# Designing an antibody against a YCII-related protein

The target is a YCII-related domain-containing protein from Actinomycetes, possibly a single domain of it.

Target sequence: MSPSENLPRFMILIYEREAPESALAAPPTVLEAHLRLPGRIAETGAQIISGNAMGPPEHAVSIRDNTPSSGSMSGSMLAGYFLVEASDMDHAVWIGRMIPVIDGWVEVRPVLMS

Starting antibody Fv, numbered sequentially along each chain: VH: QVQLQQSGPRLVRPSQTLSLTCAISGDSKSDSLSLDSWIRQSPSRGLEWLGRTLYSSYWINDYAVSVKSRITVNPDTSRNQFTLQLNSVTPEDTALYYCARDRMDHLFASFDPFAYWGQGTLVTVSS VL: QSALTQPASVSGSPGQSITISCTGTSSDGGRYGLVNWYQQHPDKAPKVLLYETSKRASGVSSRFSGSKSGNTASLTISGLQAEDQADYHCSSEVSADTLVFGGGTKLTVL

This is the structural model for those sequences.
């Protein structure tokens, strides 16, 4: 097994005020940018480790003091995430700028267990 | 339920154009986008992605560098088909050719790679 | 562009765990995006096993798992069974408009 760089990991959290119900409902330029994103990230020397779209906040269950309740307590805007490996925070922020958002924002957070 | 059925010749002469068609049936998801690809397989090279087509607000094509000067992938939405044209073939283009379809259901999520494959067409390029 | 390198063959006995590697070769970059894994039985089209490095496709046994560290992705098959005898391929997007496959690995179950 050849040693290679074990790059730090970052969470890229994607918030949308009104995420489309499906890819077909997204603006065409956003759809194309999303399609190309894994390869574009790879070109920088980074990689996506994982990523998912999130279900709507009304499908969430919030748990406080071991007590579940329906819905999101943190707000309703989390639409998805990527976990990436990048060389440093500046690199991860550059990747964050590539993330195609419609009407929202991206938050880049380092993963402490790297 | 989704089926990809390939058709086209199994023998092509050197310097001619290889043309294959992939017909899609049973795909009833109207809110999904599809990416349609051609892939070939040979003993010496294994699987090779050749190119793809997709619709955004216009047709977009991506082609592998190794064939980019010779390849065209054409959609035909009126017949639910897409085609491969590979020009100026040589015996090194002898391979088992597959069509494949990807679906993209959601943004910000994983991309479903090559969920559906055609049956394969063995194309021999020889004199 | 770098190819994805897989061992040509691996073998194992029923019940064992085996791992198949997929390594980006050292050209400029050498790192790859998300890695997909496909199983191919003789005379059949490939079938997706894993996508996005570690996610199992619908209907795929939890005996199949995937991971990646640095430039190397791994497919692990635990509790090896006779029907696992097949060819295994990896793929990845290496640029915004280019996808590549590894050379393939023949798994023999002894």
């Amino acid at each position: 097994m050849s040693p290679s760089e074990n790059l730090p990991r970052f969470m890229i959290l994607i918030y949308e005020r009104e995420a489309p119900e499906s890819a077909l409902a997204a603006p065409p330029t956003v759809l194309e940018a999303h399609l190309r994103l894994p390869g574009r990230i790879a070109e920088t020397g980074a990689q996506i480790i994982s990523g998912n779209a999130m279900g709507p906040p009304e499908h969430a269950v919030s748990i406080r003091d071991n007590t579940p309740s329906s819905g999101s307590m943190s707000g309703s805007m989390l639409a998805g995430y990527f976990l990436v490996e990048a060389s440093d925070m500046d690199h991860a922020v550059w990747i964050g700028r590539m993330i195609p958002v419609i009407d929202g924002w991206v938050e880049v957070r380092p993963v402490l267990m790297s | 339920q989704v089926q990809l059925q390939q058709s086209g010749p199994r023998l092509v002469r050197p310097s001619q154009t290889l043309s294959l068609t992939c017909a899609i049936s049973g795909d009833s998801k109207s809110d999904s986008l599809s990416l349609d690809s051609w892939i070939r397989q040979s003993p010496s090279r294994g699987l090779e992605w050749l190119g793809r087509t997709l619709y955004s607000s216009y047709w977009i094509n991506d082609y592998a560098v190794s064939v980019k000067s010779r390849i065209t992938v054409n959609p035909d939405t009126s017949r639910n088909q897409f085609t491969l044209q590979l020009n100026s073939v040589t015996p090194e283009d002898t391979a088992l050719y597959y069509c494949a379809r990807d679906r993209m259901d959601h943004l910000f999520a994983s991309f479903d790679p090559f969920a559906y494959w055609g049956q394969g067409t063995l194309v021999t390029v020889s004199s | 562009q770098s190819a994805l390198t897989q061992p040509a063959s691996v073998s194992g006995s029923p019940g064992q765990s085996i791992t198949i590697s997929c390594t980006g070769t050292s050209s400029d970059g050498g790192r790859y995006g998300l890695v997909n894994w496909y199983q191919q039985h003789p005379d059949k089209a490939p079938k997706v096993l894993l996508y996005e490095t570690s996610k199992r496709a619908s209907g795929v046994s939890s005996r199949f798992s995937g991971s990646k560290s640095g430039n190397t992705a791994s497919l692990t098959i635990s509790g090896l069974q006779a029907e696992d005898q097949a060819d295994y391929h990896c793929s990845s997007e290496v640029s915004a408009d280019t996808l590549v496959f590894g050379g393939g690995t023949k798994l023999t179950v002894l």

All structures and binding outcomes here are computed predictions, not measurements.

## The loops along the target's helix

Does G to I at light position 33 improve or worsen binding? It is predicted to worsen it. The glycine, in CDR-L1, only grazes target P38 and A42, while isoleucine packs against both and reaches I48. Its neighbors pay for this: light R31 loses its hydrogen bond to the backbone of target G45, and light L34 comes off target I48. A branched side chain probably crowds the loop here, and the starting design remains the baseline.

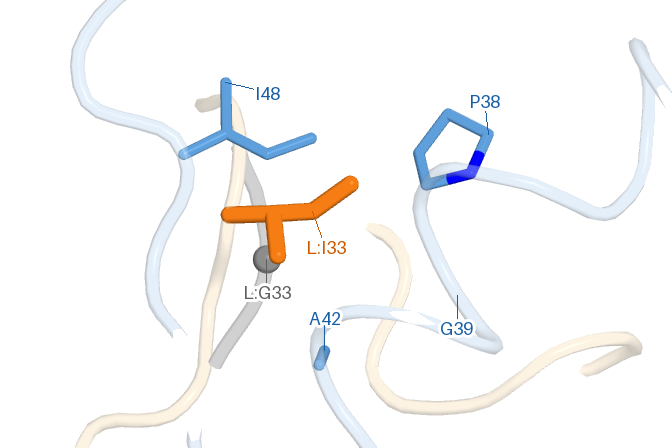
G to I at light 33 beside target P38, G39, A42 and I48, with the old side chain gray, the new one orange and target residues blue. The close-ups each come from a single predicted structure, whose polar contacts are dashed; the description keeps to bonds found in a majority of the models.

Would H to V at heavy position 106, A to H at heavy 109 and Y to N at light 32 hurt binding? Yes, they are predicted to hurt badly. In the baseline, heavy H106 rests on target A53, heavy A109 brushes target H34 and A53, and light Y32 skims target A42 and Q47. The variant cannot be placed reliably on the target, leaving no new contacts to show which replacement does the damage.

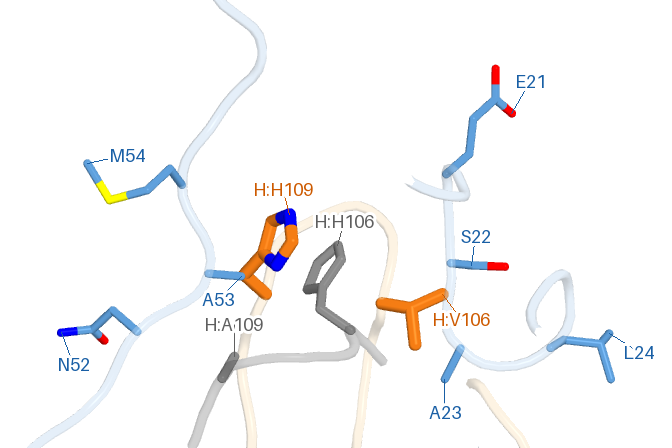
H to V at heavy 106 and A to H at heavy 109, laid onto the baseline pose near target E21 to L24 and N52 to M54.

Is D to N at heavy position 31, with S to I at heavy 56, an upgrade? Yes, it is a predicted upgrade, and the pair enters the baseline. In CDR-H2, position 56 trades a hydrogen bond to the backbone of target P28 for packing on E32, and nearby heavy Y58 gains a hydrogen bond to that glutamate. Heavy 31 gives up its backbone hydrogen bond to target S22, while heavy L107 and F111 leave target A23 and L35, respectively. The added contacts around E32 may outweigh these losses, though neither replacement is tested alone.

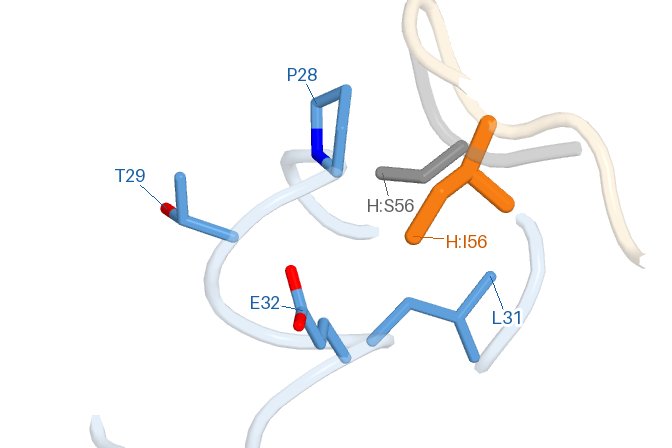
S to I at heavy 56, with target P28, T29, L31 and E32.

What's the verdict on R to G at heavy position 52, L to K at light 34 and D to P at light 97? Very unfavorable: predicted binding is far weaker. Heavy R52 sits near target R36, so removing its like charge might seem helpful. But light L34 packs on target P38 and I48, an awkward home for a charged lysine, and proline could distort CDR-L3 where D97 brushes target R36. With no dependable model of this complex, those remain possibilities.

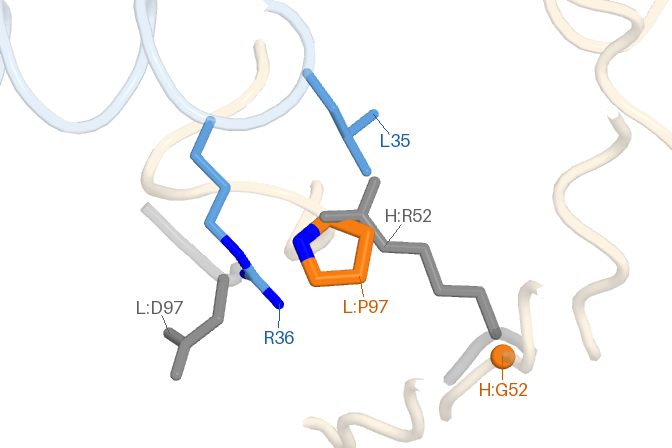
R to G at heavy 52 and D to P at light 97, laid onto the baseline pose beside target L35 and R36.

## CDR-H3 and the rim of the interface

Do H to I at heavy position 106, F to M at heavy 108 and F to W at heavy 111 improve or worsen binding? They worsen it sharply in the prediction. In the current baseline, heavy H106 and F108 only skim the target around S22 and A23, and heavy F111 has no stable contact. Such faint contacts don't explain why the variant finds no convincing fit; perhaps these rings help shape CDR-H3.

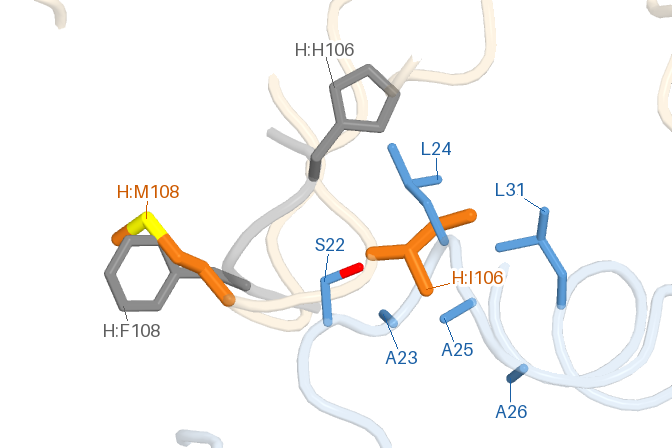
H to I at heavy 106 and F to M at heavy 108, overlaid on the baseline pose with target S22 to A26 and L31.

Would G to L at light position 29 hurt how the antibody sticks? Yes, it is expected to hurt a great deal. The glycine lightly touches target S4, whereas leucine finds no lasting partner and the antibody sits differently on the target. Glycine allows backbone shapes that other residues resist, and CDR-L1 may need one here.

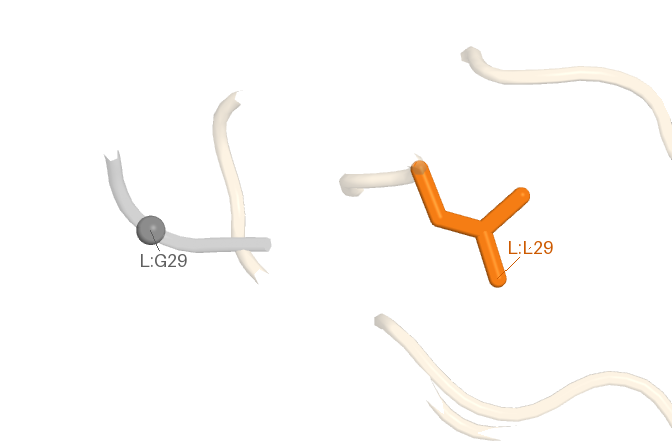
G to L at light 29, with the old binder laid onto the new pose and no target residue close enough to draw.

Is L to W at heavy position 33, with K to Q at light 55, an upgrade? No, it is predicted to be a sideways move, and the baseline stays. Tryptophan keeps leucine's packing on target L24 and L31 and adds A23. Glutamine rests on target N52 but loses lysine's hydrogen bonds to N52 and the G51 backbone, while light K68 gains one to the backbone of target I48. The gains and losses may cancel, or may each matter little.

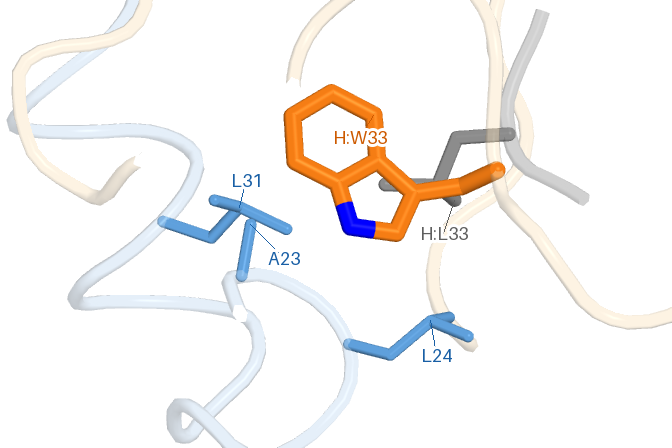
L to W at heavy 33, with target A23, L24 and L31.

## Around CDR-L1 and CDR-L3

What's the verdict on H to E at heavy position 106, Y to W at light 32 and S to K at light 95? Unfavorable, with much weaker binding predicted. Heavy H106 and light Y32 make only glancing contacts, while light S95 lies against target E43. A lysine there could in principle pair with the glutamate, but the variant has no reliable bound arrangement, so the cause is unresolved.

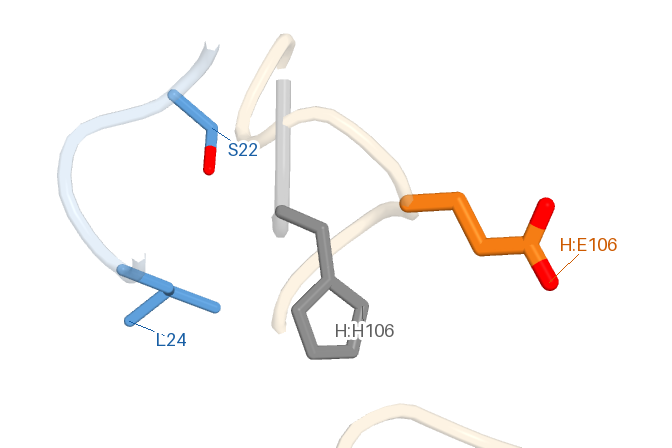
H to E at heavy 106, overlaid on the baseline pose near target S22 and L24.

Can you tell whether S to R at heavy position 57, R to K at light 31 and S to N at light 95 improve or worsen binding to the target? They are predicted to worsen it severely. Heavy S57 and light S95 sit against target P28 and E43, respectively, where larger residues may not fit. Light R31 packs on target L7 and G45, hydrogen-bonds to the G45 backbone and forms a salt bridge with E85. Lysine keeps the charge but lacks arginine's broad hydrogen-bonding head. No trustworthy structure emerges to test either idea.

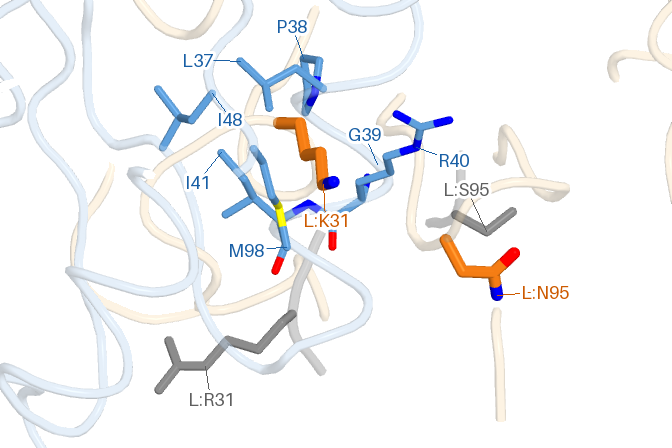
R to K at light 31 and S to N at light 95, laid onto the baseline pose with target L37 to I41, I48 and M98.

Would E to Q at light position 93 hurt binding? No, it is actually predicted to help, and it joins the baseline. Both residues only brush target P38, G39 and A42. Elsewhere, heavy H106 settles on target A53 and heavy L107 on target L31, while light R31 loses its bond to the target G45 backbone. Since glutamine keeps the shape and drops the charge, a plausible reading is that an unpaired acid is costly here.

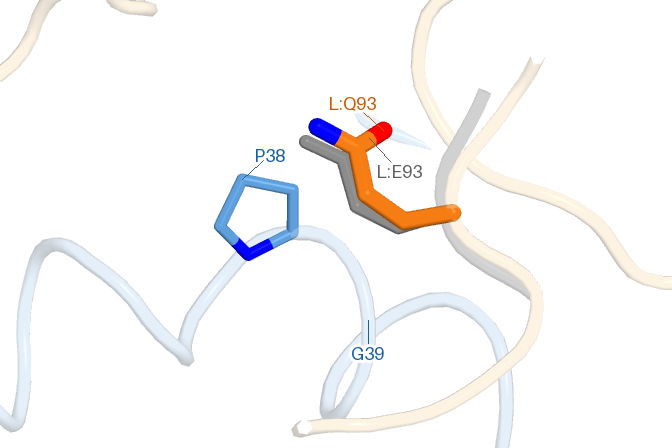
E to Q at light 93, beside target P38 and G39.

## The helix face and the neighboring strands

Is the combination of L to I at heavy position 33, A to F at heavy 109 and L to F at light 34 an upgrade? Yes, it is a computed upgrade, and all three are carried forward. Heavy 33 stays on target L24 and L31. Heavy 109 goes from grazing target G51 to packing on A26, V30, L31 and H34. Light 34 extends from target I48 to cover P38, S50, G51 and F82 too.

Around them, heavy F111 gains packing on target L31, and light G30 and K68 gain hydrogen bonds to target Q47 and I48. Heavy D105, H106 and L107 lose their holds on target A23, A53 and A26. The new rings probably bury more nonpolar surface, but this trial cannot divide the credit.

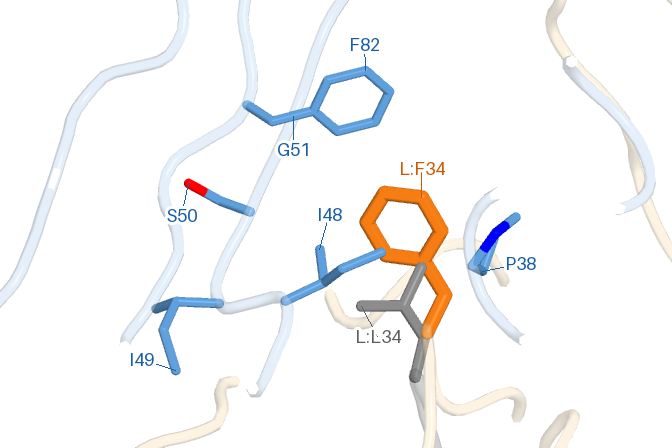
L to F at light 34, among target P38, I48 to G51 and F82.

What's the verdict on I to N at heavy position 56 with G to F at light 29? Strongly unfavorable: modelled binding is far weaker, and no credible complex forms. Heavy I56 packs on target L31 and E32, a job less suited to polar asparagine. Light G29 merely brushes target Q47, but leucine there was also damaging, so losing the glycine may be enough.

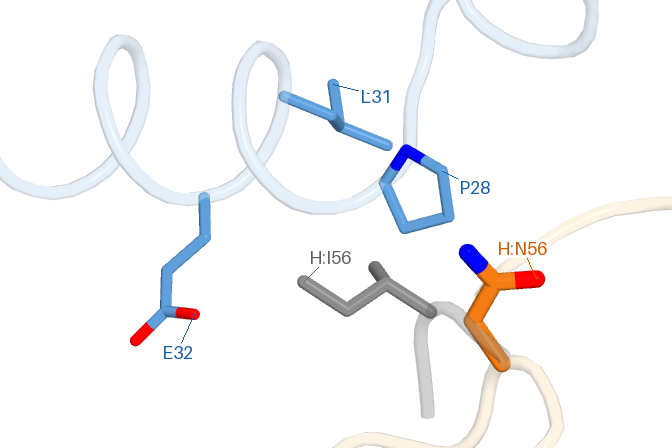
I to N at heavy 56, overlaid on the baseline pose with target P28, L31 and E32.

Do Y to I at light position 32, Q to Y at light 93 and A to D at light 96 improve or worsen binding? They are predicted to worsen it greatly. Light 32 remains a glancing contact, but tyrosine at 93 loses the hydrogen bonds that glutamine now makes to the backbone of target L35 and G39. Aspartate keeps alanine's contacts while bringing a negative charge close to target E43. Light K55 gains a bond to target G51, but heavy L35 leaves target L35 and light G30 leaves target Q47. Lost bonds and repulsion are both likely contributors.

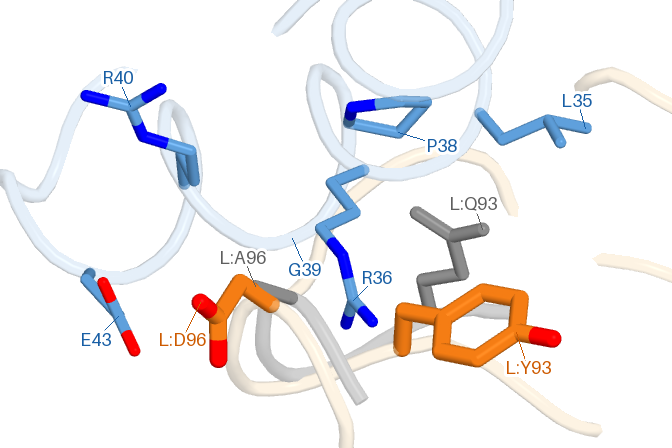
Q to Y at light 93 and A to D at light 96, with target L35, R36, P38 to R40 and E43.

Would K to L at light position 55 hurt binding? No, no real effect is predicted, and the baseline keeps lysine. A hydrogen bond to target N52 becomes packing on the same residue, while heavy I33 picks up target A23 and the backbone of light Y32 bonds to target Q47. As the earlier glutamine suggested, this position seems tolerant.

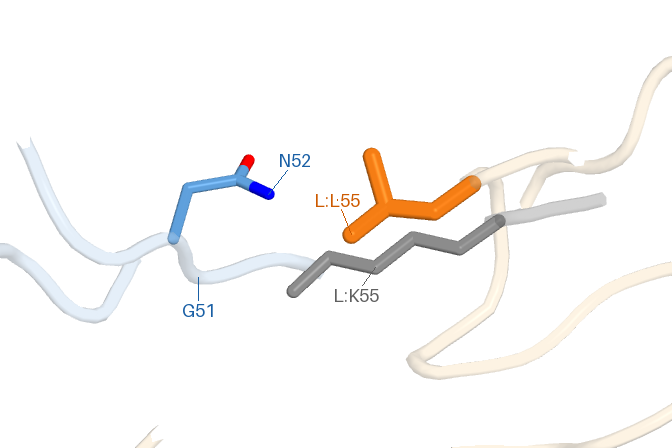
K to L at light 55, beside target G51 and N52.

## The interface as a whole

The best design carries heavy N31, I33, I56 and F109 with light F34 and Q93, and is predicted to bind far better than the start.

Its sequence: VH: QVQLQQSGPRLVRPSQTLSLTCAISGDSKSNSISLDSWIRQSPSRGLEWLGRTLYISYWINDYAVSVKSRITVNPDTSRNQFTLQLNSVTPEDTALYYCARDRMDHLFFSFDPFAYWGQGTLVTVSS VL: QSALTQPASVSGSPGQSITISCTGTSSDGGRYGFVNWYQQHPDKAPKVLLYETSKRASGVSSRFSGSKSGNTASLTISGLQAEDQADYHCSSQVSADTLVFGGGTKLTVL

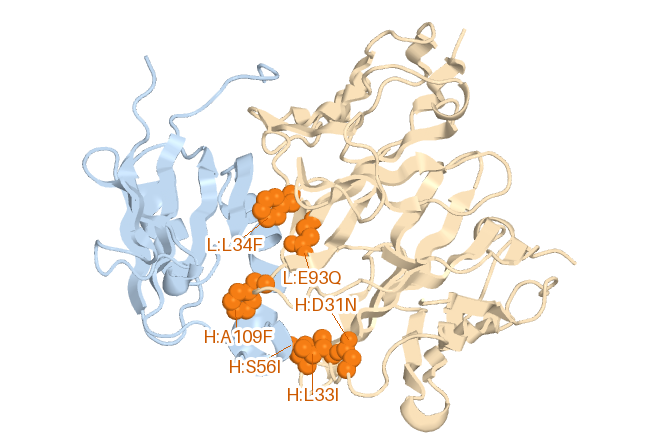
The final complex, with the target pale blue, the binder pale orange and side chains that differ from the start as orange spheres.

The predictions favor nonpolar cover for target L24, L31, H34 and L35, supplied by aliphatic residues at heavy 33, 35, 54 and 56 and aromatic rings at heavy 109 and 111. They also favor a design with a ring at light 34, spanning target P38, I48 and F82. Polar contacts frame this core: heavy Y58 meets target E32, heavy D62 pairs with target R36, light R31 and K68 hold the target's G45 to I48 stretch, and a neutral amide at light 93 bonds to the helix backbone.

The predictions argue against bulk in place of the glycines at light 29 and 33, and against an acid at light 93. With less certainty, because the replacements came in groups, they discourage charge at light 34 or 96, larger residues at light 95, and replacing heavy H106.